Designing a minibinder against a cupin domain protein

The target is a cupin domain protein from Burkholderiales.

Target sequence: MTPEYKIQFEQMEWVEVGDGMRFKRFQQDELQLRLVEWDKAMVHPNWCLKGHIGYMVEGEVEIDIAGKVFNYKKGDVFVLPDGEAHKHRPKVLTEKAQFFAVEKVS

Starting binder sequence: NKRKRLTKKLRKVLYKLFKFLGYSEKTIQKKINKFVKEKDRDLFVDLLIMVHKNKKIPKKLKRRVRKAVGEFMGYFGGLQ

Co-folded model of the target and the binder:
Amino acid sequence: MTPEYKIQFEQMEWVEVGDGMRFKRFQQDELQLRLVEWDKAMVHPNWCLKGHIGYMVEGEVEIDIAGKVFNYKKGDVFVLPDGEAHKHRPKVLTEKAQFFAVEKVS
Amino acid sequence: NKRKRLTKKLRKVLYKLFKFLGYSEKTIQKKINKFVKEKDRDLFVDLLIMVHKNKKIPKKLKRRVRKAVGEFMGYFGGLQ
Repeated sequence: MTPEYKIQFEQMEWVEVGDGMRFKRFQQDELQLRLVEWDKAMVHPNWCLKGHIGYMVEGEVEIDIAGKVFNYKKGDVFVLPDGEAHKHRPKVLTEKAQFFAVEKVS
Repeated sequence: NKRKRLTKKLRKVLYKLFKFLGYSEKTIQKKINKFVKEKDRDLFVDLLIMVHKNKKIPKKLKRRVRKAVGEFMGYFGGLQ
């Protein structure tokens, strides 16, 4: 299977997830690429343990990482390893926030 | 509590979805238990993509699936 060298998210349809979130996903081998959009209605009261490396495309969020809060806005990168030591949960500060992320497929 | 309520709602919605898709009762329960017990974000992502692409699924059922999955995985820290 020939790999894709160029991924055009603009040609993909959004997958809706109730109120507050939608995404686009491209998976190749053990990696997946996601364009994710949250709005202020999206609530994540519990911790995520899955690692991500991502780039903020638009908007502003806070990410609580194991009890320490970091702010991310357009242009910032978050680097979150797998595991309990790096557990995280977000809070959307603007009406919308969008990020691109690369992660392993579990 | 909220954990139990969201789990019950997800089970009900997934039952309706898998019943609509034509799975047997035994297979439906096996699939539902896997989603609820494992809470695997990627299994839910695959499910939501399938629901998005399948034109036969009624729009109301799609909306119910999206809402139930979103609330369940949002509560348990998925779909980020």

Nothing here is measured: the structures and the effects on binding are all computed predictions.

1. What is the expected effect of changing the binder's D to E at position 40, L to E at position 48 and Q to S at position 80? D40 has no steady partner, L48 rests on target F23, and Q80 touches target R34, C48 and P90. Binding is expected to diminish greatly, so the starting design remains the running best. The candidate cannot be placed reliably. A charge against an aromatic ring and a shortened terminal side chain are both plausible causes.

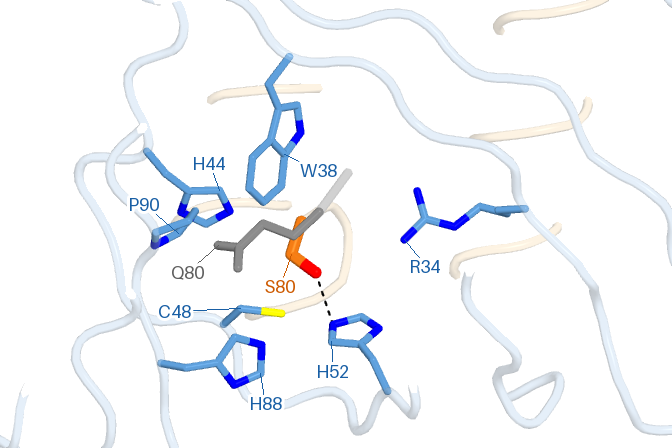
Q to S at position 80 near target R34, C48 and P90, with the old side chain gray, the new one orange and target residues blue. Here and below, any dashes link polar atoms that lie close in one sampled model; the discussion ignores those that don't recur across predictions.

2. Up, down or flat: binding after K to E at position 37, M to E at position 50 and I to V at position 57, all sites without steady target contact? Down, by prediction. The new residues find no partners either, and binder H52 stops packing against target E13. The contacts do not reveal which replacement is responsible.

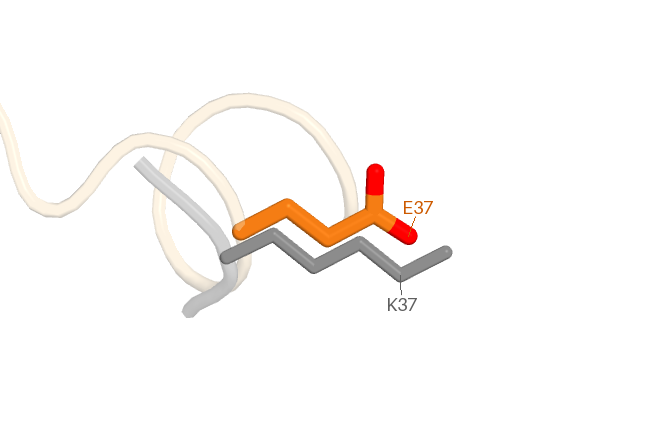
K to E at position 37, with no target residue near enough to draw.

3. Say we change V to D at position 45, N to S at position 54 and R to V at position 66. V45 lies against target F23 and R25, N54 has no steady partner, and R66 lies against target E16 and V17. Gain, loss or no real change? A predicted gain, and all three carry forward. D45 keeps the F23 contact, V66 keeps both neighbours, and S54 stays free. Binder R41 and L79 now touch target R34 and V17 respectively, while binder L48 leaves F23. An acid may suit the nearby target arginines, and valine the nonpolar V17, but neither is tested alone.

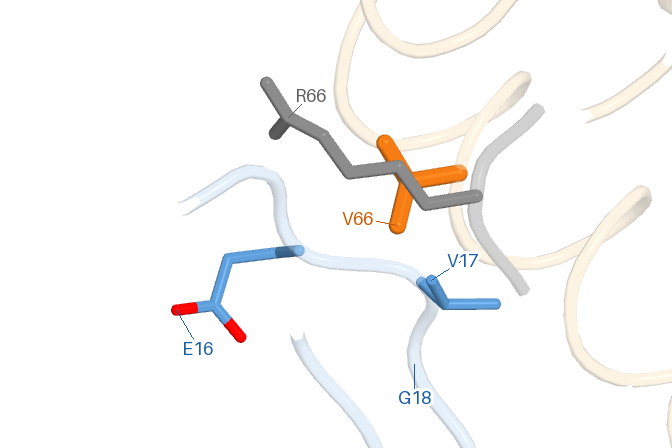
R to V at position 66, beside target E16, V17 and G18.

4. How would you characterise H to I at position 52, where the binder's histidine, in helix 3, hydrogen-bonds to target E13 and packs against E13 and V15? Predicted binding is severely impaired. Isoleucine keeps only the V15 contact, and binder V66 loses target E16. A hydrocarbon side chain cannot supply the hydrogen bond, which probably accounts for the loss.

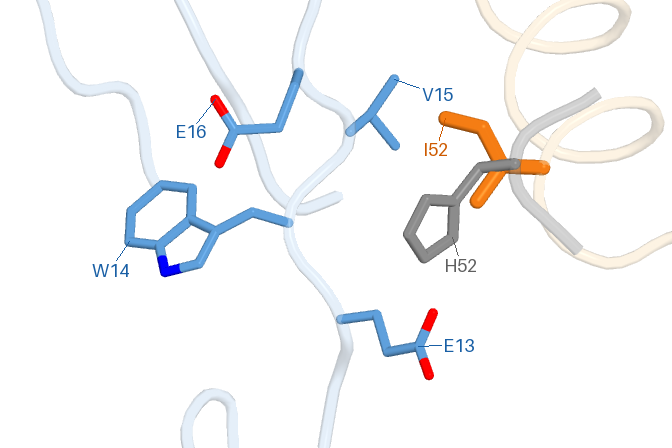
H to I at position 52, beside target E13, W14, V15 and E16.

5. Does a candidate with D to Q at position 40, R to H at position 41 and Y to V at position 75 outperform the running best? D40 hydrogen-bonds to target S106, R41 forms a salt bridge with target E103 and lies along R34 and K50, and Y75's backbone bonds to target N46. No, it is predicted to underperform badly. Q40 loses its bond and H41 touches only K50, while V75 preserves the backbone bond. The missing salt bridge is a likely contributor.

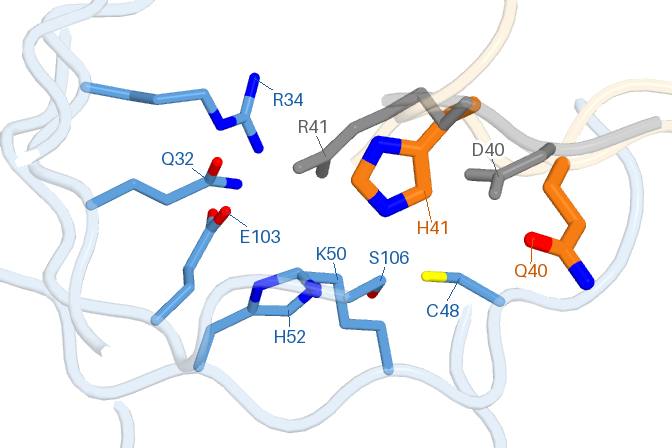
R to H at position 41 and D to Q at position 40, near target R34, K50, E103 and S106.

6. What should we expect from R to K at position 41, D to L at position 45 and Q to E at position 80? R41 meets target R34, K50 and E103, D45 touches target F23, and Q80 meets target R34, N46, C48 and P90. Binding is expected to fall sharply. Yet E80 gains hydrogen bonds to target H52 and H88, and L45 covers target F23 and R25. K41 keeps the salt bridge but loses arginine's packing. That loss, or removing the acid at 45, may outweigh the added contacts.

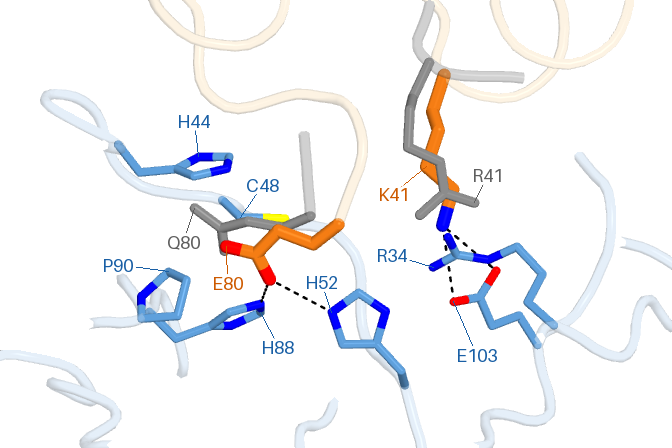
Q to E at position 80 and R to K at position 41, near target R34, H52, H88 and E103.

7. Does binding go up, go down or stay flat after R to M at position 41, G to F at position 70 and E to D at position 71? R41 pairs with target E103, G70 grazes target V17 and D19, and E71 grazes D19. Far down, as modelled. The binder sits differently, with M41 on target R25, F70 on target V17 and M21, and D71 free. Losing the charge pair or adding a bulky ring could drive the shift.

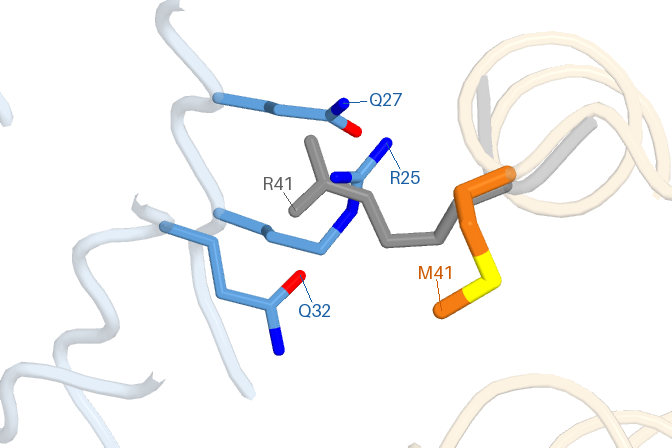
R to M at position 41 near target R25, Q27 and Q32, with the old binder laid onto the new pose.

8. Suppose the only replacement is R to D at position 41, where arginine bridges to target E103 and lies along R34 and K50. Gain, loss or no real change? A large predicted loss. D41 holds no steady contact, and binder V66, L79 and Q80 also shed interactions. Aspartate might seem suited to the basic R34 and K50, but this site apparently favors arginine's reach and its pairing with E103.

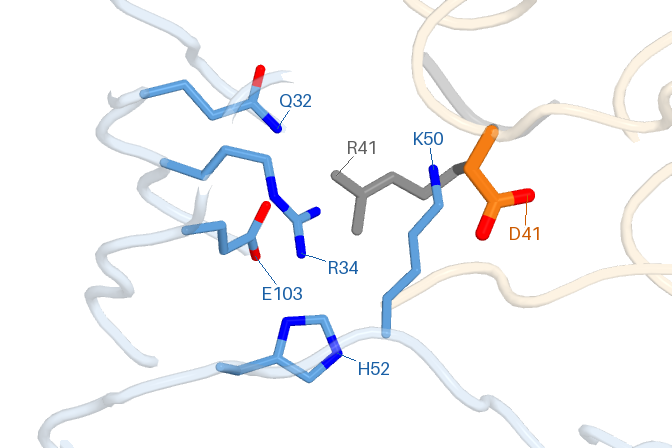
R to D at position 41, near target R34, K50 and E103.

9. What is the outcome of D to N at position 40, I to F at position 49 and L to D at position 79? D40 bonds to target S106, I49 rests on target V15 and F23, and L79 on target V17 and M21. Modelled binding is greatly impaired, and no dependable arrangement emerges. Crowding at 49 or a charge against the nonpolar surface at 79 could each be responsible.

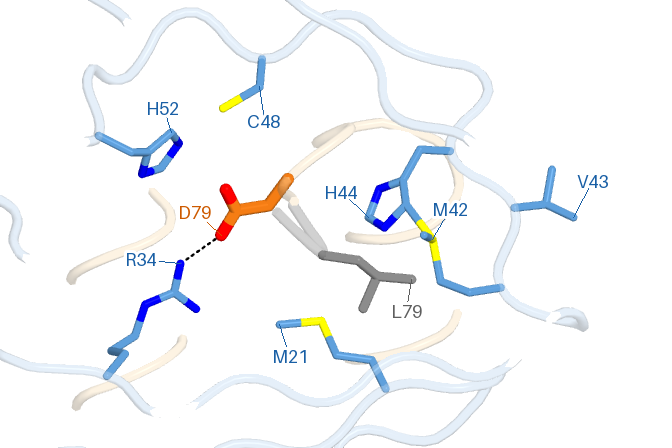
L to D at position 79, near target M21, R34, M42 and H44.

10. Is it fair to say that D to N at position 42, V to E at position 66 and G to S at position 70 beat the running best? D42 hydrogen-bonds to target Q32 and S106, V66 touches target E16 and V17, and G70 skims target V17 and D19. No, the candidate is predicted to do far worse, and its placement is uncertain. Glutamate at 66 may be repelled by target E16, though the effects cannot be separated here.

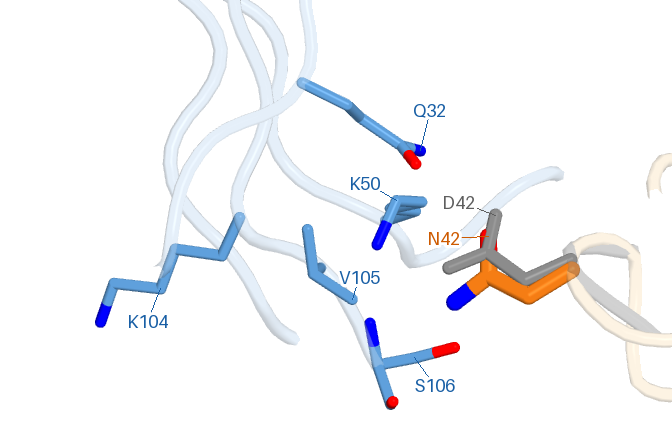
D to N at position 42 near target Q32, K50 and S106, with the candidate laid onto the earlier design's pose.

11. What is the expected effect of D to K at position 45, where aspartate touches target F23? Binding is expected to weaken greatly, and no trustworthy complex forms in the prediction. Target R25 and R34 are nearby, so repulsion is a reasonable inference. It fits the series: aspartate arrives in an improved candidate, while leucine and lysine appear in much poorer ones.

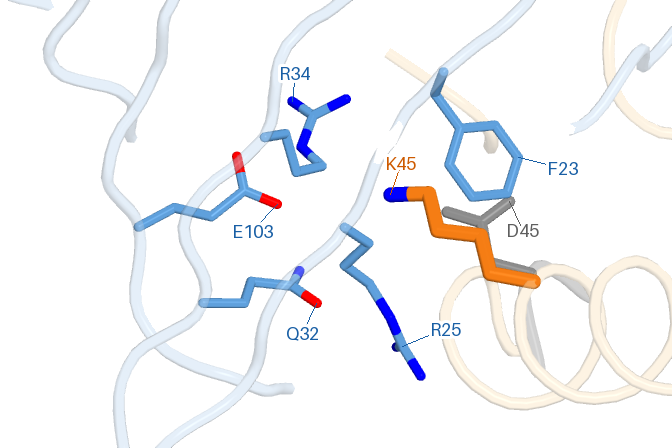
D to K at position 45, near target F23, R25 and R34.

12. Up, down or flat: binding after I to T at position 49, where isoleucine sits against target V15 and F23? Down, in the prediction. Threonine only brushes target V15, F23 and R25. Being smaller and more polar, it probably covers this hydrophobic patch less well.

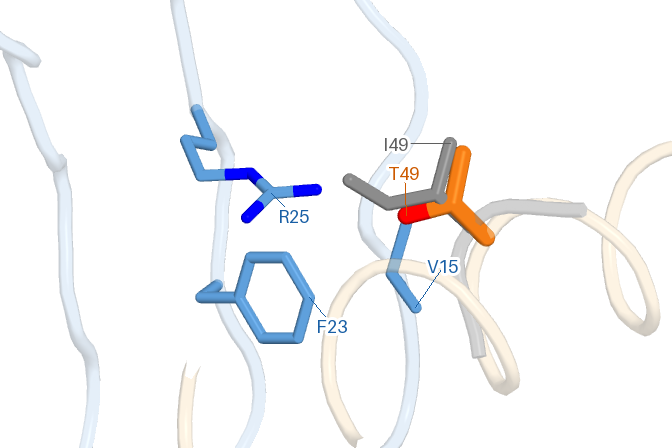
I to T at position 49, beside target V15, F23 and R25.

13. Say we make D to N at position 42 by itself. The aspartate bonds to target Q32 and S106 but lies near the like-charged E103. Gain, loss or no real change? A predicted loss. Asparagine keeps Q32 and bonds to the backbone of target V105, but lets go of S106. Those bonds, or the charge near target K50, seem worth more than relief from repulsion.

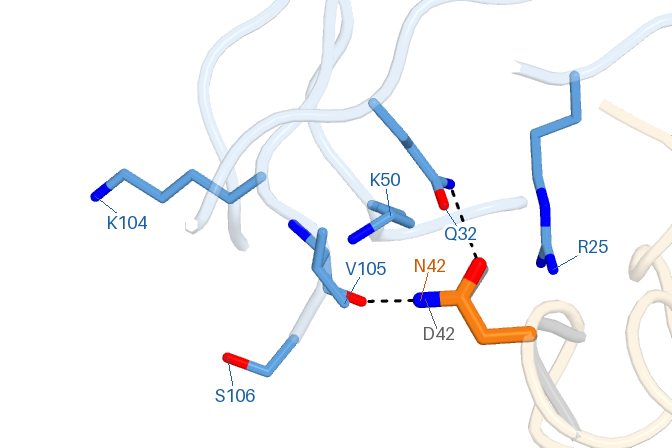
D to N at position 42, near target Q32, K50, V105 and S106.

14. How does binding fare with only M to E at position 50, a helix 3 site with no steady target contact? Predicted binding improves, and this becomes the running best. E50 has no partner either. Binder L79 gains target M42, while binder Q80 loses its bond to target N46, so the contacts offer no clear explanation. The result suggests that the second candidate's loss comes from its other replacements or its different background.

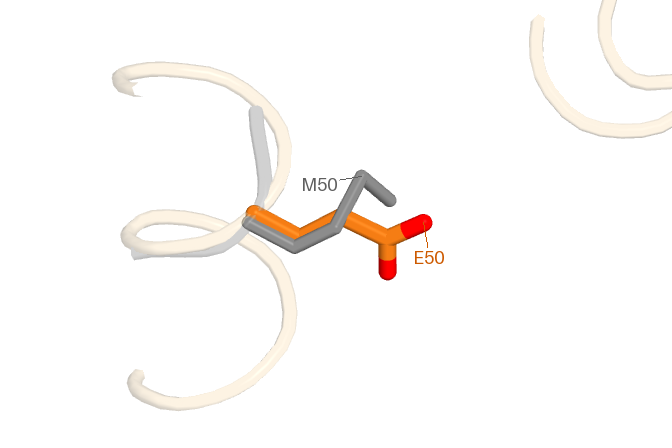
M to E at position 50, with no target residue near enough to draw.

15. Does a candidate with R to E at position 3, F to K at position 20 and E to D at position 71 outperform the running best? R3 and F20, in helix 1, have no steady target contact, and E71 just reaches target D19. Yes, it is predicted to, and all three carry forward. E3 and K20 remain free. D71 sits near the like-charged D19, yet binder K67 gains a salt bridge to that residue. The bridge may explain the gain, though no single replacement can claim it.

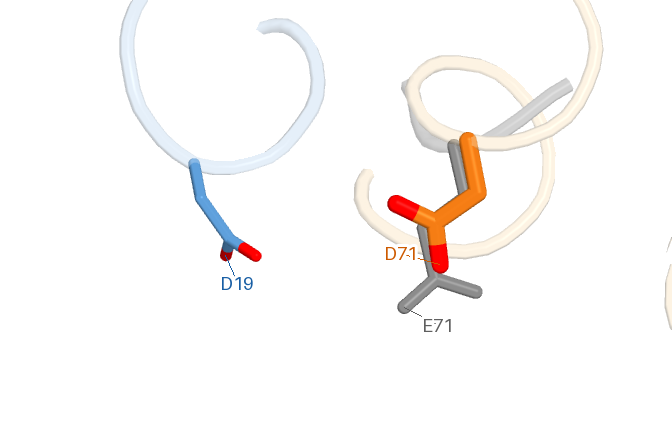
E to D at position 71, beside target D19.

16. What should we expect from R to K at position 41, V to Y at position 66 and G to S at position 74? R41 engages target R34, K50 and E103, V66 meets target E16, V17 and G18, and G74 skims target P45 and N46. Binding is expected to diminish. K41 loses the salt bridge and packing, and Y66 loses V17. S74 bonds to the backbone of target V43 and binder D42 pairs with target K50, apparently without making up the difference.

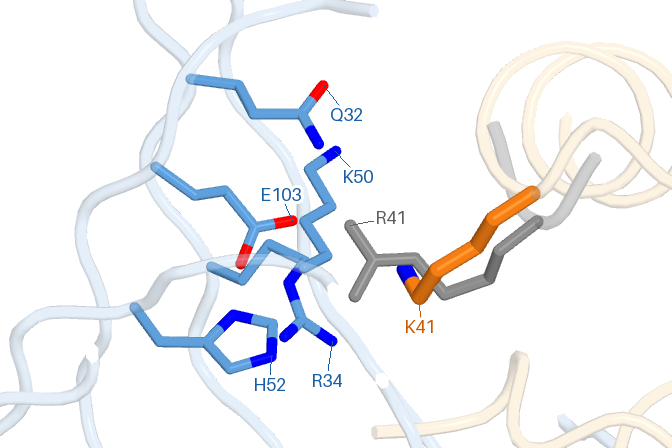
R to K at position 41, near target R34, K50 and E103.

17. Up, down or flat after K to R at position 30, K to I at position 31 and G to L at position 78, none of which steadily touches the target? Predicted binding goes down. The new residues also stay unengaged, and binder V66 loses target E16. The contacts explain little, though the terminal loop may need glycine's flexibility.

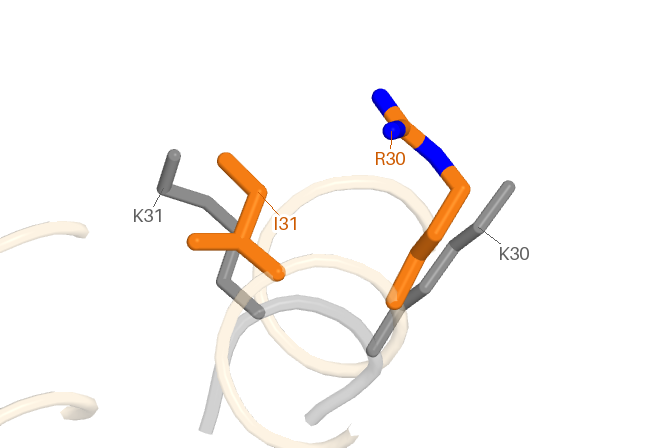
K to R at position 30 and K to I at position 31, with no target residue near enough to draw.

18. Suppose we make D to E at position 46, where aspartate forms a salt bridge with target R25. Gain, loss or no real change? A computed loss. Glutamate keeps the bridge, and binder D42 even adds one to target K50, so the contacts do not account for it. Perhaps the longer, more flexible side chain is costlier to hold in place.

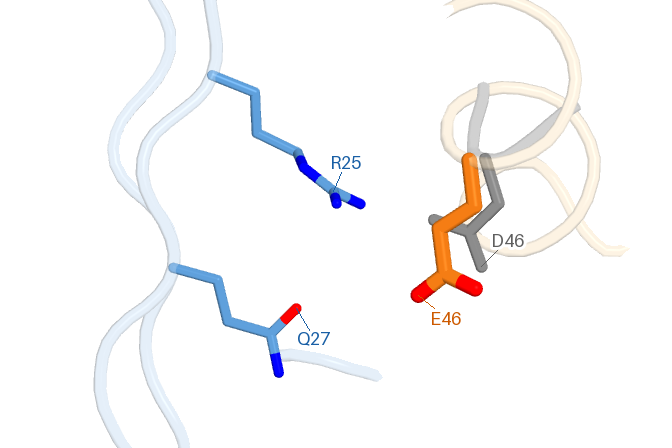
D to E at position 46, beside target R25 and Q27.

19. How would you characterise H to I at position 52 on the present running best, where the histidine still bonds to target E13 and touches V15? Modelled binding is again severely impaired. I52 retains only V15. Binder L48 gains that same target residue, but binder I49 leaves target F23 and binder V66 leaves target E16 and V17. The histidine's hydrogen bond may help seat both contacting helices.

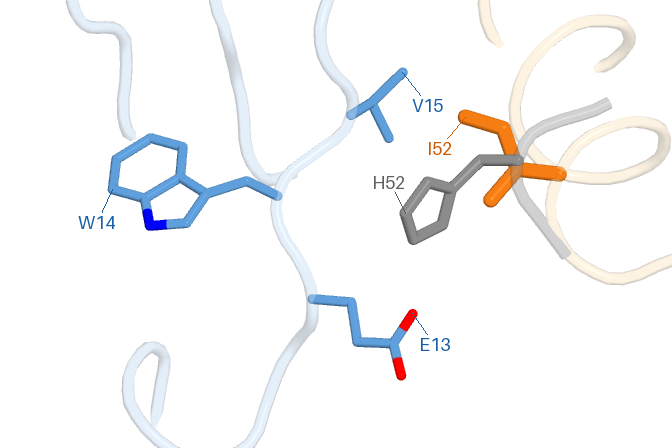
H to I at position 52, beside target E13, W14 and V15.

The overall best is candidate 15, predicted to bind far better than the start. It carries R to E at position 3, F to K at position 20, V to D at position 45, M to E at position 50, N to S at position 54, R to V at position 66 and E to D at position 71, and its interface is modelled with confidence.

Final binder sequence: NKEKRLTKKLRKVLYKLFKKLGYSEKTIQKKINKFVKEKDRDLFDDLLIEVHKSKKIPKKLKRRVVKAVGDFMGYFGGLQ

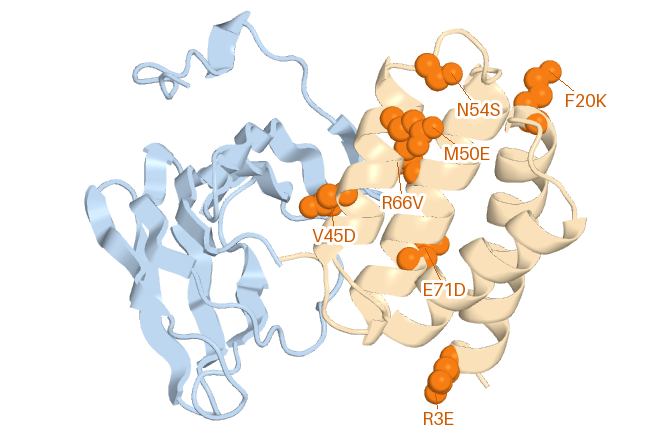
The whole final complex, with the target pale blue, the binder pale orange and side chains that differ from the start as orange spheres.

What does this target want from a binder? Along binder helix 3, the predictions favor specific polar side chains: arginine at 41 for target E103, aspartate at 42 for target Q32 and S106, aspartate at 45 near the target's arginines, aspartate at 46 for target R25, and histidine at 52 for target E13. They also favor nonpolar cover for target V15, V17, M21 and F23, supplied by binder L48, I49, V66 and L79, although only I49 is tested alone. Binder K67 pairs with target D19, and the backbones of binder Y75 and Q80 bond to target N46 and R34. Away from direct contact, glutamate is preferred to methionine at 50.

The predictions argue against reversing the charge at binder position 41 or 45, neutralising 42, lengthening 46, putting a small polar residue at 49, or giving up the hydrogen bond at 52. Less certainly, since the evidence comes from combined replacements, they also disfavor acids at the nonpolar positions 48, 66 and 79.